# Shaping a nanobody against ribonuclease HII

The target is ribonuclease HII from Mesomycoplasma ovipneumoniae. The site combines helical residues such as Ile17, Thr20 and Gln142, a strand spanning Gln133 to Leu136, and loop residues including Met12, Phe13 and Phe123.

Target sequence: MNTPTILYKENMFKLNIEDTLTQYNKILGIDEAGRDCCVRPLVVAGVVLPKNFKSDLINDSKKLLESKREKAYELIIQNAIEYKIEFASAEYVDEFNPKQATRNLMNKIVKEFNDIDLIITDFEPVTSTNIKQLNLIKGDSQSLNVAAASILAKVARD

Starting nanobody: QVQLQESGGGLVQPGGSLRLSCAASGLIFNRYAMGWFRQAPGKEREFVAMILVAIDHTDYADSVKGRFTISRDNGKNTVYLQMDSLKPEDTAVYYCAARQYLGGDFSEEEFYDSWGQGTQVTVSS

A model of the two together, with the target as the first chain:
């Protein structure tokens, strides 16, 4: 009888990896929206939040109603040290397919930030930089900065 | 399926050193945190050290800081625990553990979803 391999229980889950990464001062979170075939345009966002920033509103962004997601967007814009949002047209995505277009935008957006100590992403790596990276499985569920980027990308696309 | 195999345990005198190894398979090594835990006779298992493999970020229990060093070799999918200045209180079975989800406290054993069988370290004169 085997104990099942369990991903973390929902009630134990927190957006807090940044709390253990105290040696890094400027952490860039990156995520995208609109990568599926039924949604255009493609949007990538990057966000740097202040050290020790906390927000319950960001923690549950995937479950939020549209109005609460818009409130989280405003909170992020008001509190971020830096943020950037990049768009790709339908023509661009057609030329490069969605995966490559996402990577191209991620590579572009990283160049727009200064003095980044660490990059955190939702799985996809940034390929144009030597900055240390965590390319997390379900990164928008583990990193506040990635969750914030996810919110910016989703709201901007809509 | 993730599999972890520890090695390098043994008998050592106080003040001595040992190096433990943990070979990992069945995982994308750079996406995991790896940890060492230990369990002394009659005690609960306790956190020793952890490493975020991708960025070489480490942390240690207070009781071992300055004496133990965790490291990794990505080419061999292996994590090491260098244990220096060993004390009788370090006597325990040492377990390697891995976790895929990296949120939460790295010292909480319940977040580690894969475990080795353990290796005995005995510090005795």
């Amino acid at each position: 009888m085997n104990t099942p391999t369990i991903l973390y229980k929902e009630n134990m889950f927190k957006l807090n990896i940044e709390d253990t990464l105290t040696q890094y001062n400027k952490i860039l979170g990156i995520d995208e929206a609109g990568r599926d075939c039924c949604v255009r345009p493609l949007v990538v966002a990057g966000v740097v939040l202040p050290k020790n920033f906390k927000s319950d509103l960001i923690n549950d962004s995937k479950k939020l109603l549209e109005s609460k997601r818009e409130k989280a967007y405003e909170l992020i814009i008001q509190n971020a040290i830096e943020y950037k949002i990049e768009f790709a047209s339908a023509e661009y995505v057609d030329e490069f397919n969605p995966k490559q277009a996402t990577r191209n935008l991620m590579n572009k957006i990283v160049k727009e930030f200064n003095d980044i100590d660490l990059i955190i992403t939702d799985f996809e790596p940034v390929t144009s930089t030597n900055i240390k990276q965590l390319n997390l499985i379900k990164g928008d569920s583990q990193s506040l900065n990635v969750a914030a980027a996810s919110i910016l990308a989703k709201v901007a696309r809509d | 399926q993730v599999q972890l195999q520890e090695s390098g345990g043994g008998l050592v005198q106080p003040g001595g050193s040992l190096r433990l190894s943990c070979a990992a398979s069945g995982l994308i090594f750079n996406r995991y945190a790896m940890g060492w835990f230990r369990q002394a006779p009659g005690k609960e298992r306790e956190f020793v050290a952890m490493i975020l493999v991708a960025i070489d970020h480490t942390d240690y229990a207070d009781s071992v800081k300055g004496r133990f060093t965790i490291s990794r070799d990505n080419g061999k999918n292996t994590v090491y625990l260098q244990m220096d200045s060993l004390k009788p209180e370090d006597t325990a079975v040492y377990y390697c553990a891995a976790r895929q989800y990296l949120g939460g406290d790295f010292s909480e054993e319940e977040f580690y979803d894969s475990w080795g069988q353990g290796t005995q370290v005995t510090v005795s004169s």

Numbering is sequential along each chain, rather than following an antibody scheme. All structures are modeled, and every binding effect is a prediction, not a measurement. Each round makes one replacement in the best design so far, called the reference.

## Round 1: Tyr101Phe

Tyr101, in the binder's CDR3, rests against target Phe13 and Gln142 and hydrogen-bonds to the Ser141 backbone. In models of the complex, Tyr101Phe binds as favorably as the reference, so tyrosine stays. Phenylalanine loses the bond but keeps the packing and adds target Met12, suggesting that the hydroxyl is dispensable in this pose.

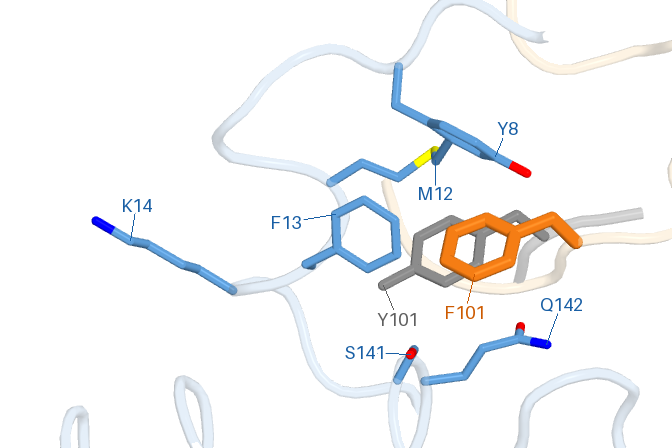
Tyr101Phe near Met12, Phe13, Ser141 and Gln142, with the old side chain gray, the new one orange and target residues blue. In every panel, a dashed line is a polar contact in that particular model; a bond that most other predictions lack is treated as absent in the text.

## Round 2: Phe111Leu

The binder's Phe111, also in CDR3, leans on target Met12. Should Phe111Leu be made, recognition is predicted to continue unaltered. Leucine makes the same contact, so a ring seems unnecessary. The reference stands.

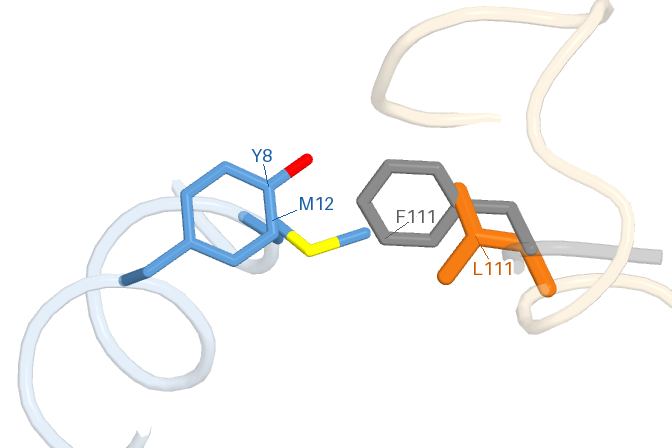
Phe111Leu beside target Tyr8 and Met12.

## Round 3: His57Phe

His57, in the binder's CDR2, touches target Leu21 and hydrogen-bonds to Gln23 and the Thr20 backbone. For His57Phe, predicted affinity declines sharply, and histidine is kept. The variant cannot be placed reliably on the target, plausibly because phenylalanine lacks the ring nitrogens that make those bonds.

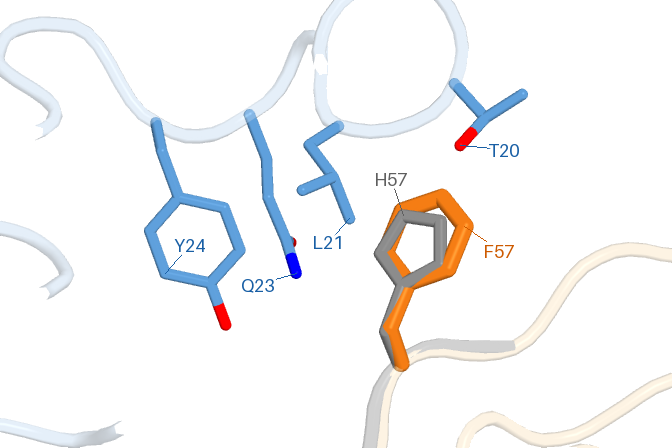
His57Phe overlaid on the reference pose, near target Thr20, Leu21 and Gln23.

## Round 4: Gly104Ser

The binder's Gly104, in CDR3, only grazes target Thr20. Against the reference, the computed binding of Gly104Ser is judged equivalent. Serine brushes target Leu15, Asn16, Ile17 and Thr20, apparently fitting without contributing much. Glycine remains.

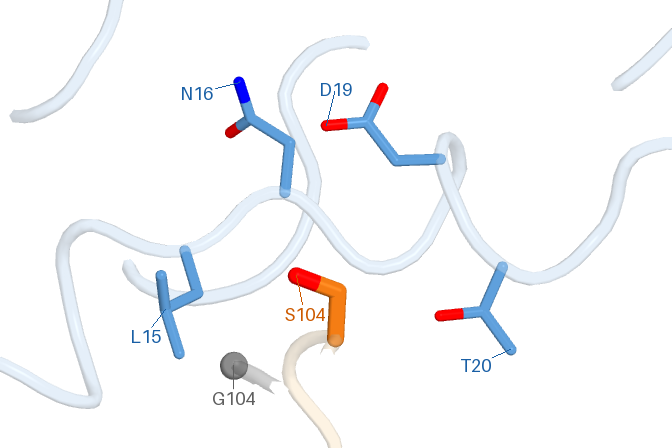
Gly104Ser beside target Leu15, Asn16 and Thr20.

## Round 5: Phe106Leu

Phe106, in the binder's CDR3, lies against target Thr20. Phe106Leu is predicted to rank alongside the reference, which is retained. Leucine scarcely reaches Thr20. Elsewhere, packing on target Leu21 and Leu118 is lost, while binder Ile28 meets target Phe123 and binder Arg31 trades packing on that residue for a bond to its backbone. These changes may offset one another.

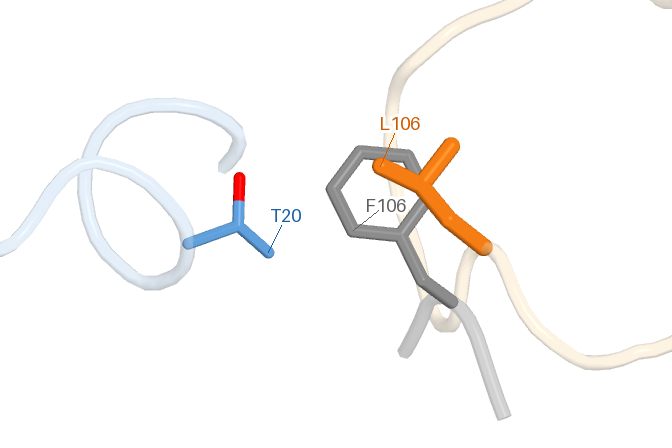
Phe106Leu beside target Thr20.

## Round 6: Ala54Lys

The binder's Ala54, in CDR2, makes only faint contact with target Gln133 and Leu134. Computed for Ala54Lys: much weaker binding, so the replacement is dropped. No dependable pose emerges. Lysine's length or positive charge may suit this strand poorly.

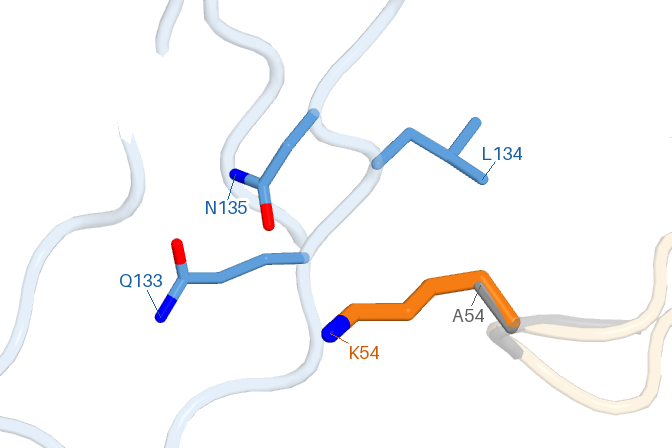
Ala54Lys overlaid on the reference pose, near target Gln133, Leu134 and Asn135.

## Round 7: Ala54Gln

The same binder alanine, just skimming target Gln133 and Leu134, now becomes glutamine. In the modeled complex, Ala54Gln binds more favorably and becomes the reference.

Gln54 sits against target Leu134 and Asn135 and hydrogen-bonds to both the backbone and side chain of Asn135. Binder Arg31 also gains a bond to the target's Phe123 backbone. A neutral amide both donates and accepts hydrogen bonds, which probably suits this strand better than alanine's methyl or lysine's charge.

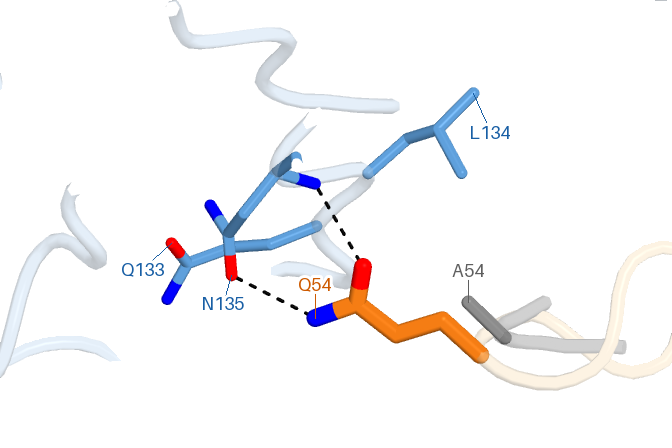
Ala54Gln beside target Gln133, Leu134 and Asn135.

## Round 8: Phe111Asp

The binder's Phe111 still rests on target Met12. With Phe111Asp, recognition is expected to improve, and aspartate joins Gln54 in the reference.

Asp111 itself only brushes target Tyr8, but the pose shifts. Binder Gln100 gains a backbone hydrogen bond to target Gln142 as binder Gly103 loses one, and binder Tyr101 bonds to target Asn16. The benefit may come from this reseating of CDR3.

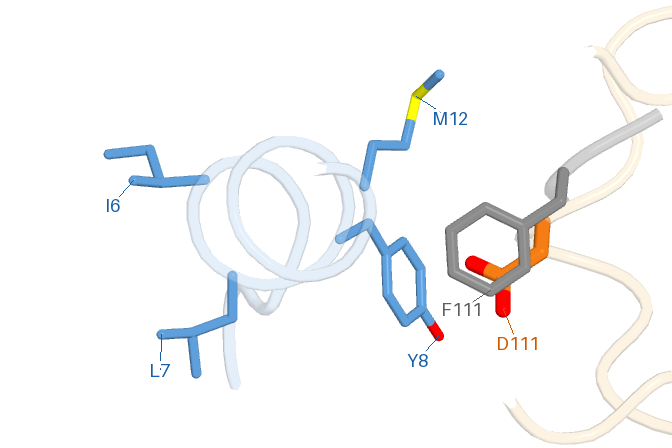
Phe111Asp near target Tyr8 and Met12.

## Round 9: Gln54Glu

The binder's Gln54 contacts target Leu134 and bonds to the backbone and side chain of Asn135. For Gln54Glu, computed affinity declines, so glutamine stays.

Glutamate keeps the packing and backbone bond but loses the bond to the Asn135 side chain, although binder Tyr101 gains contact with target Lys14. The carboxylate cannot donate a hydrogen bond and is costly to strip of water, and either could explain the loss.

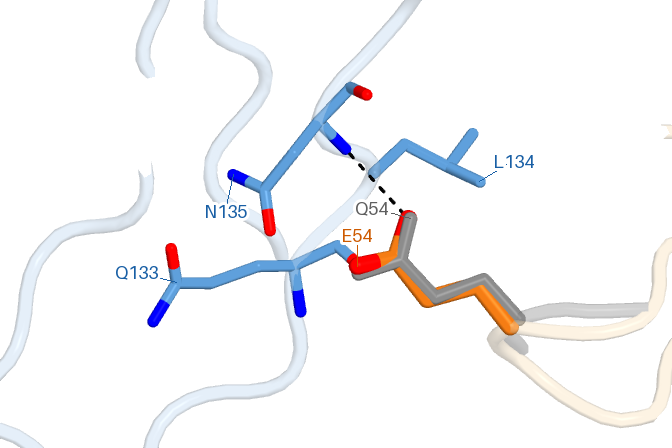
Gln54Glu beside target Leu134 and Asn135.

## Round 10: Leu52Ile

Leu52, in the binder's CDR2, lightly touches target Ile17 and Leu21. The predicted binding of Leu52Ile is judged better, making this variant the reference.

Isoleucine also grazes target Thr20 and Leu134, and binder Tyr101 settles against target Lys14. Branching nearer the backbone may fit this largely nonpolar patch better, but such light contacts do not fully explain the gain.

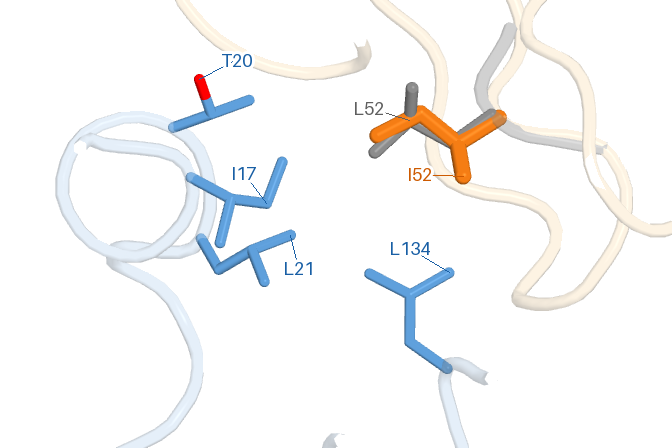
Leu52Ile among target Ile17, Thr20, Leu21 and Leu134.

## Round 11: Tyr101Ile

The binder's Tyr101 now lies against target Phe13, Lys14 and Gln142 and bonds to Asn16. Tyr101Ile is predicted to rank far below the reference and is discarded.

The pose moves, with Ile101 touching target Leu136 and bonding through its backbone to Gln142. CDR2 gains contacts, but CDR1 loses some with target Phe123 and Asn135. Since phenylalanine was tolerated earlier, the missing ring is the likelier cause than the missing hydroxyl.

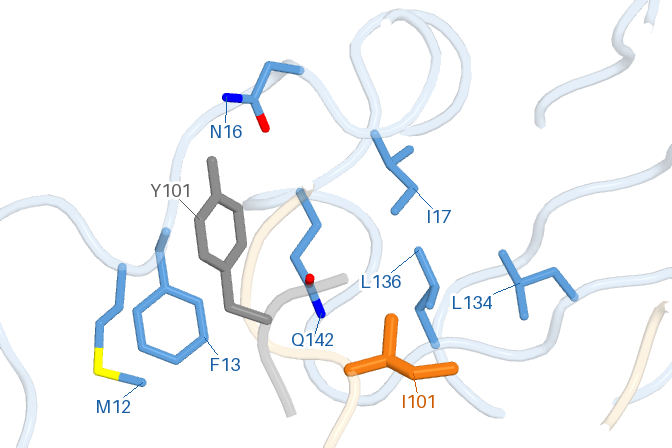
Tyr101Ile near target Phe13, Asn16, Leu136 and Gln142.

## Round 12: Arg31Phe

Arg31, in the binder's CDR1, contacts target Phe123, Asn135 and Ile137 and bonds to the backbones of Phe123 and Asn135. Computed for Arg31Phe: weaker binding, so arginine stays.

Phenylalanine keeps the packing and adds target Pro4, but the bonds disappear, as does binder Ile28's contact with target Phe123. Nonpolar surface apparently cannot substitute for a hydrogen-bond donor here.

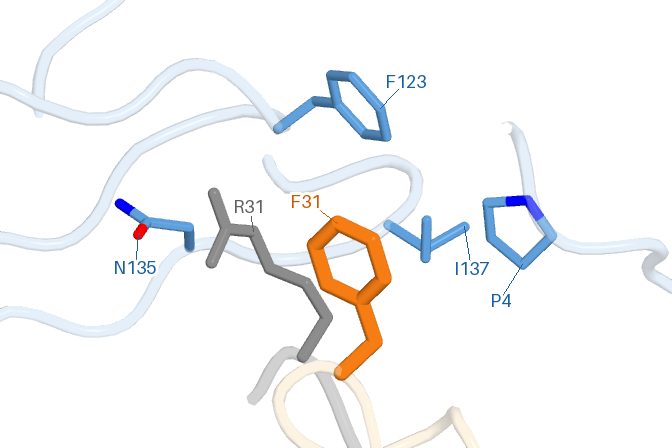
Arg31Phe among target Pro4, Phe123, Asn135 and Ile137.

## Round 13: Asp111Ser

In the current reference, binder Asp111 just skims target Met12. In the models, Asp111Ser binds less favorably, and aspartate is retained.

Serine skims Met12 too, so the contacts do not explain the difference. Of the residues tried here, only aspartate is charged, and it might act through longer-range electrostatics or loop shape.

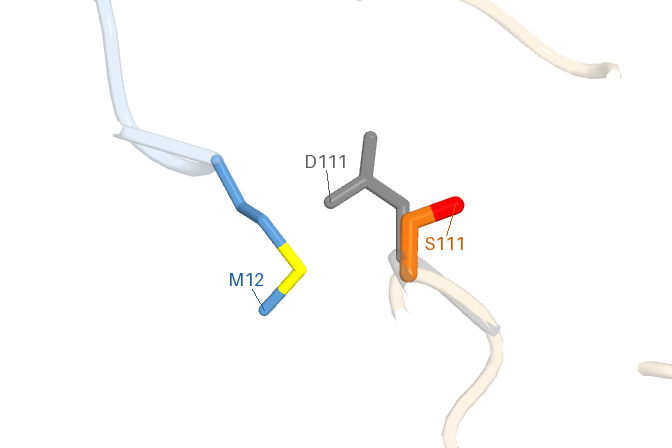
Asp111Ser beside target Met12.

## Round 14: Gly104Ser

The binder's Gly104 now makes a backbone hydrogen bond to target Asn16. Should Gly104Ser be made here, recognition is predicted to deteriorate greatly, so glycine is kept.

The backbone of Ser104 bonds to target Thr20 instead. This replacement was neutral in round 4, but the reseated loop may need glycine's small size or flexibility. A tolerance seen in one pose need not carry over to another.

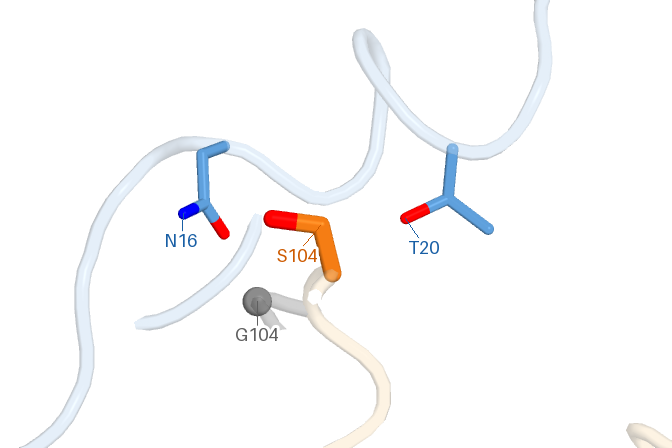
Gly104Ser beside target Asn16 and Thr20.

## Round 15: Tyr101Leu

Binder Tyr101 still contacts target Phe13, Lys14 and Gln142 and bonds to Asn16. For Tyr101Leu, modeled affinity declines steeply, and the reference holds.

Like isoleucine, leucine ends up against target Leu136 in a shifted pose, with a backbone bond to Gln142. Again CDR1 loses contacts, while CDR2 gains some and loses its hold on target Lys132. Hydrophobicity without a flat ring seems insufficient.

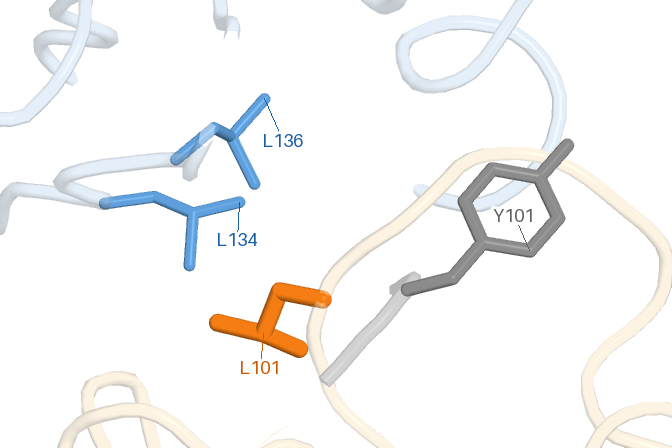
Tyr101Leu near target Leu134 and Leu136, with the old binder overlaid on the new pose.

## Round 16: Arg31Lys

The binder's Arg31 bonds to the target backbone at Phe123 and Asn135, touching those residues and Ile137. The computed binding of Arg31Lys is judged equivalent, leaving arginine in place.

Lysine preserves the bonds and the packing on Phe123 and Ile137, and binder Gln54 gains a bond to the target's Gln133 backbone. Together with round 12, this suggests that a long, positively charged donor is what matters.

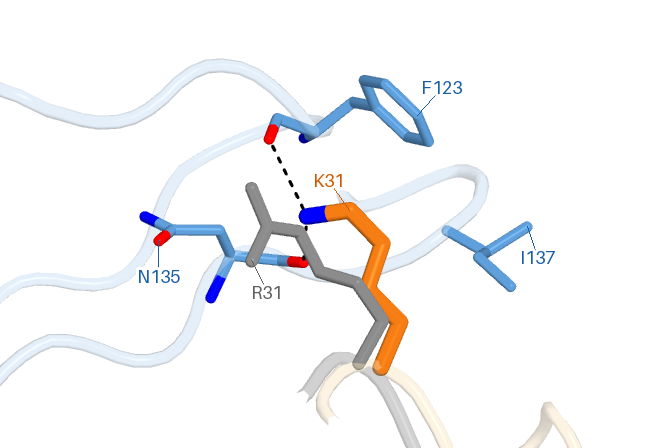
Arg31Lys beside target Phe123, Asn135 and Ile137.

## Round 17: Ile55Ser

Ile55, in the binder's CDR2, nestles against target Lys132 and Leu134. Ile55Ser is predicted to rank far below the reference and is not adopted. Its position on the target becomes uncertain. Small, polar serine probably cannot cover Leu134 and the hydrocarbon stem of Lys132.

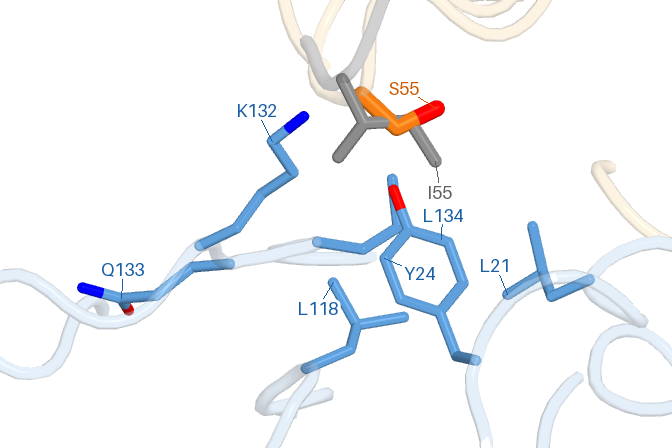
Ile55Ser overlaid on the reference pose, near target Tyr24, Leu118, Lys132 and Leu134.

## The resulting design

The best design is Leu52Ile/Ala54Gln/Phe111Asp. It is predicted to bind far better than the starting nanobody, with a confidently modeled interface.

Final sequence: QVQLQESGGGLVQPGGSLRLSCAASGLIFNRYAMGWFRQAPGKEREFVAMIIVQIDHTDYADSVKGRFTISRDNGKNTVYLQMDSLKPEDTAVYYCAARQYLGGDFSEEEDYDSWGQGTQVTVSS

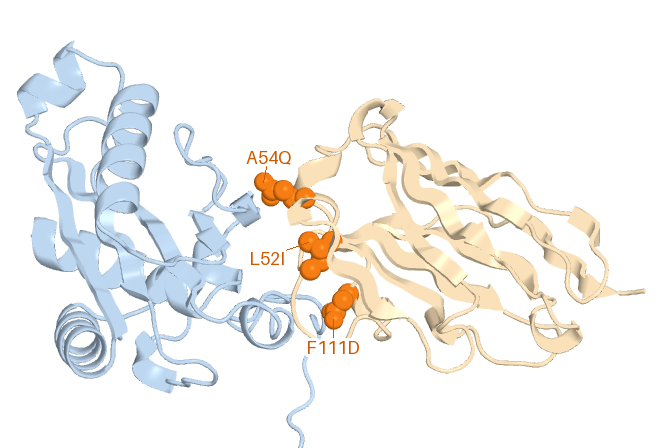
The final complex, with the target pale blue, the binder pale orange and side chains that differ from the start as orange spheres.

## What this target wants

Along the target's strand, the predictions favor arginine or lysine at binder position 31 to bond to the backbone, glutamine at 54 to pair with Asn135, and nonpolar isoleucine at 55 against Lys132 and Leu134. Nearby, they favor isoleucine over leucine at 52 and histidine at 57 to bond to target Gln23.

In CDR3, they favor an aromatic ring at 101 against target Phe13 and Gln142, glycine at 104 once the loop bonds to target Asn16, and aspartate at 111 despite its scant direct contact. Binder Gln100 and Leu102, never varied here, add backbone bonds to target Gln142.

The predictions argue against phenylalanine at binder positions 31 and 57, lysine or glutamate at 54, leucine or isoleucine at 101, and serine at 55, 111 or, in the final pose, 104.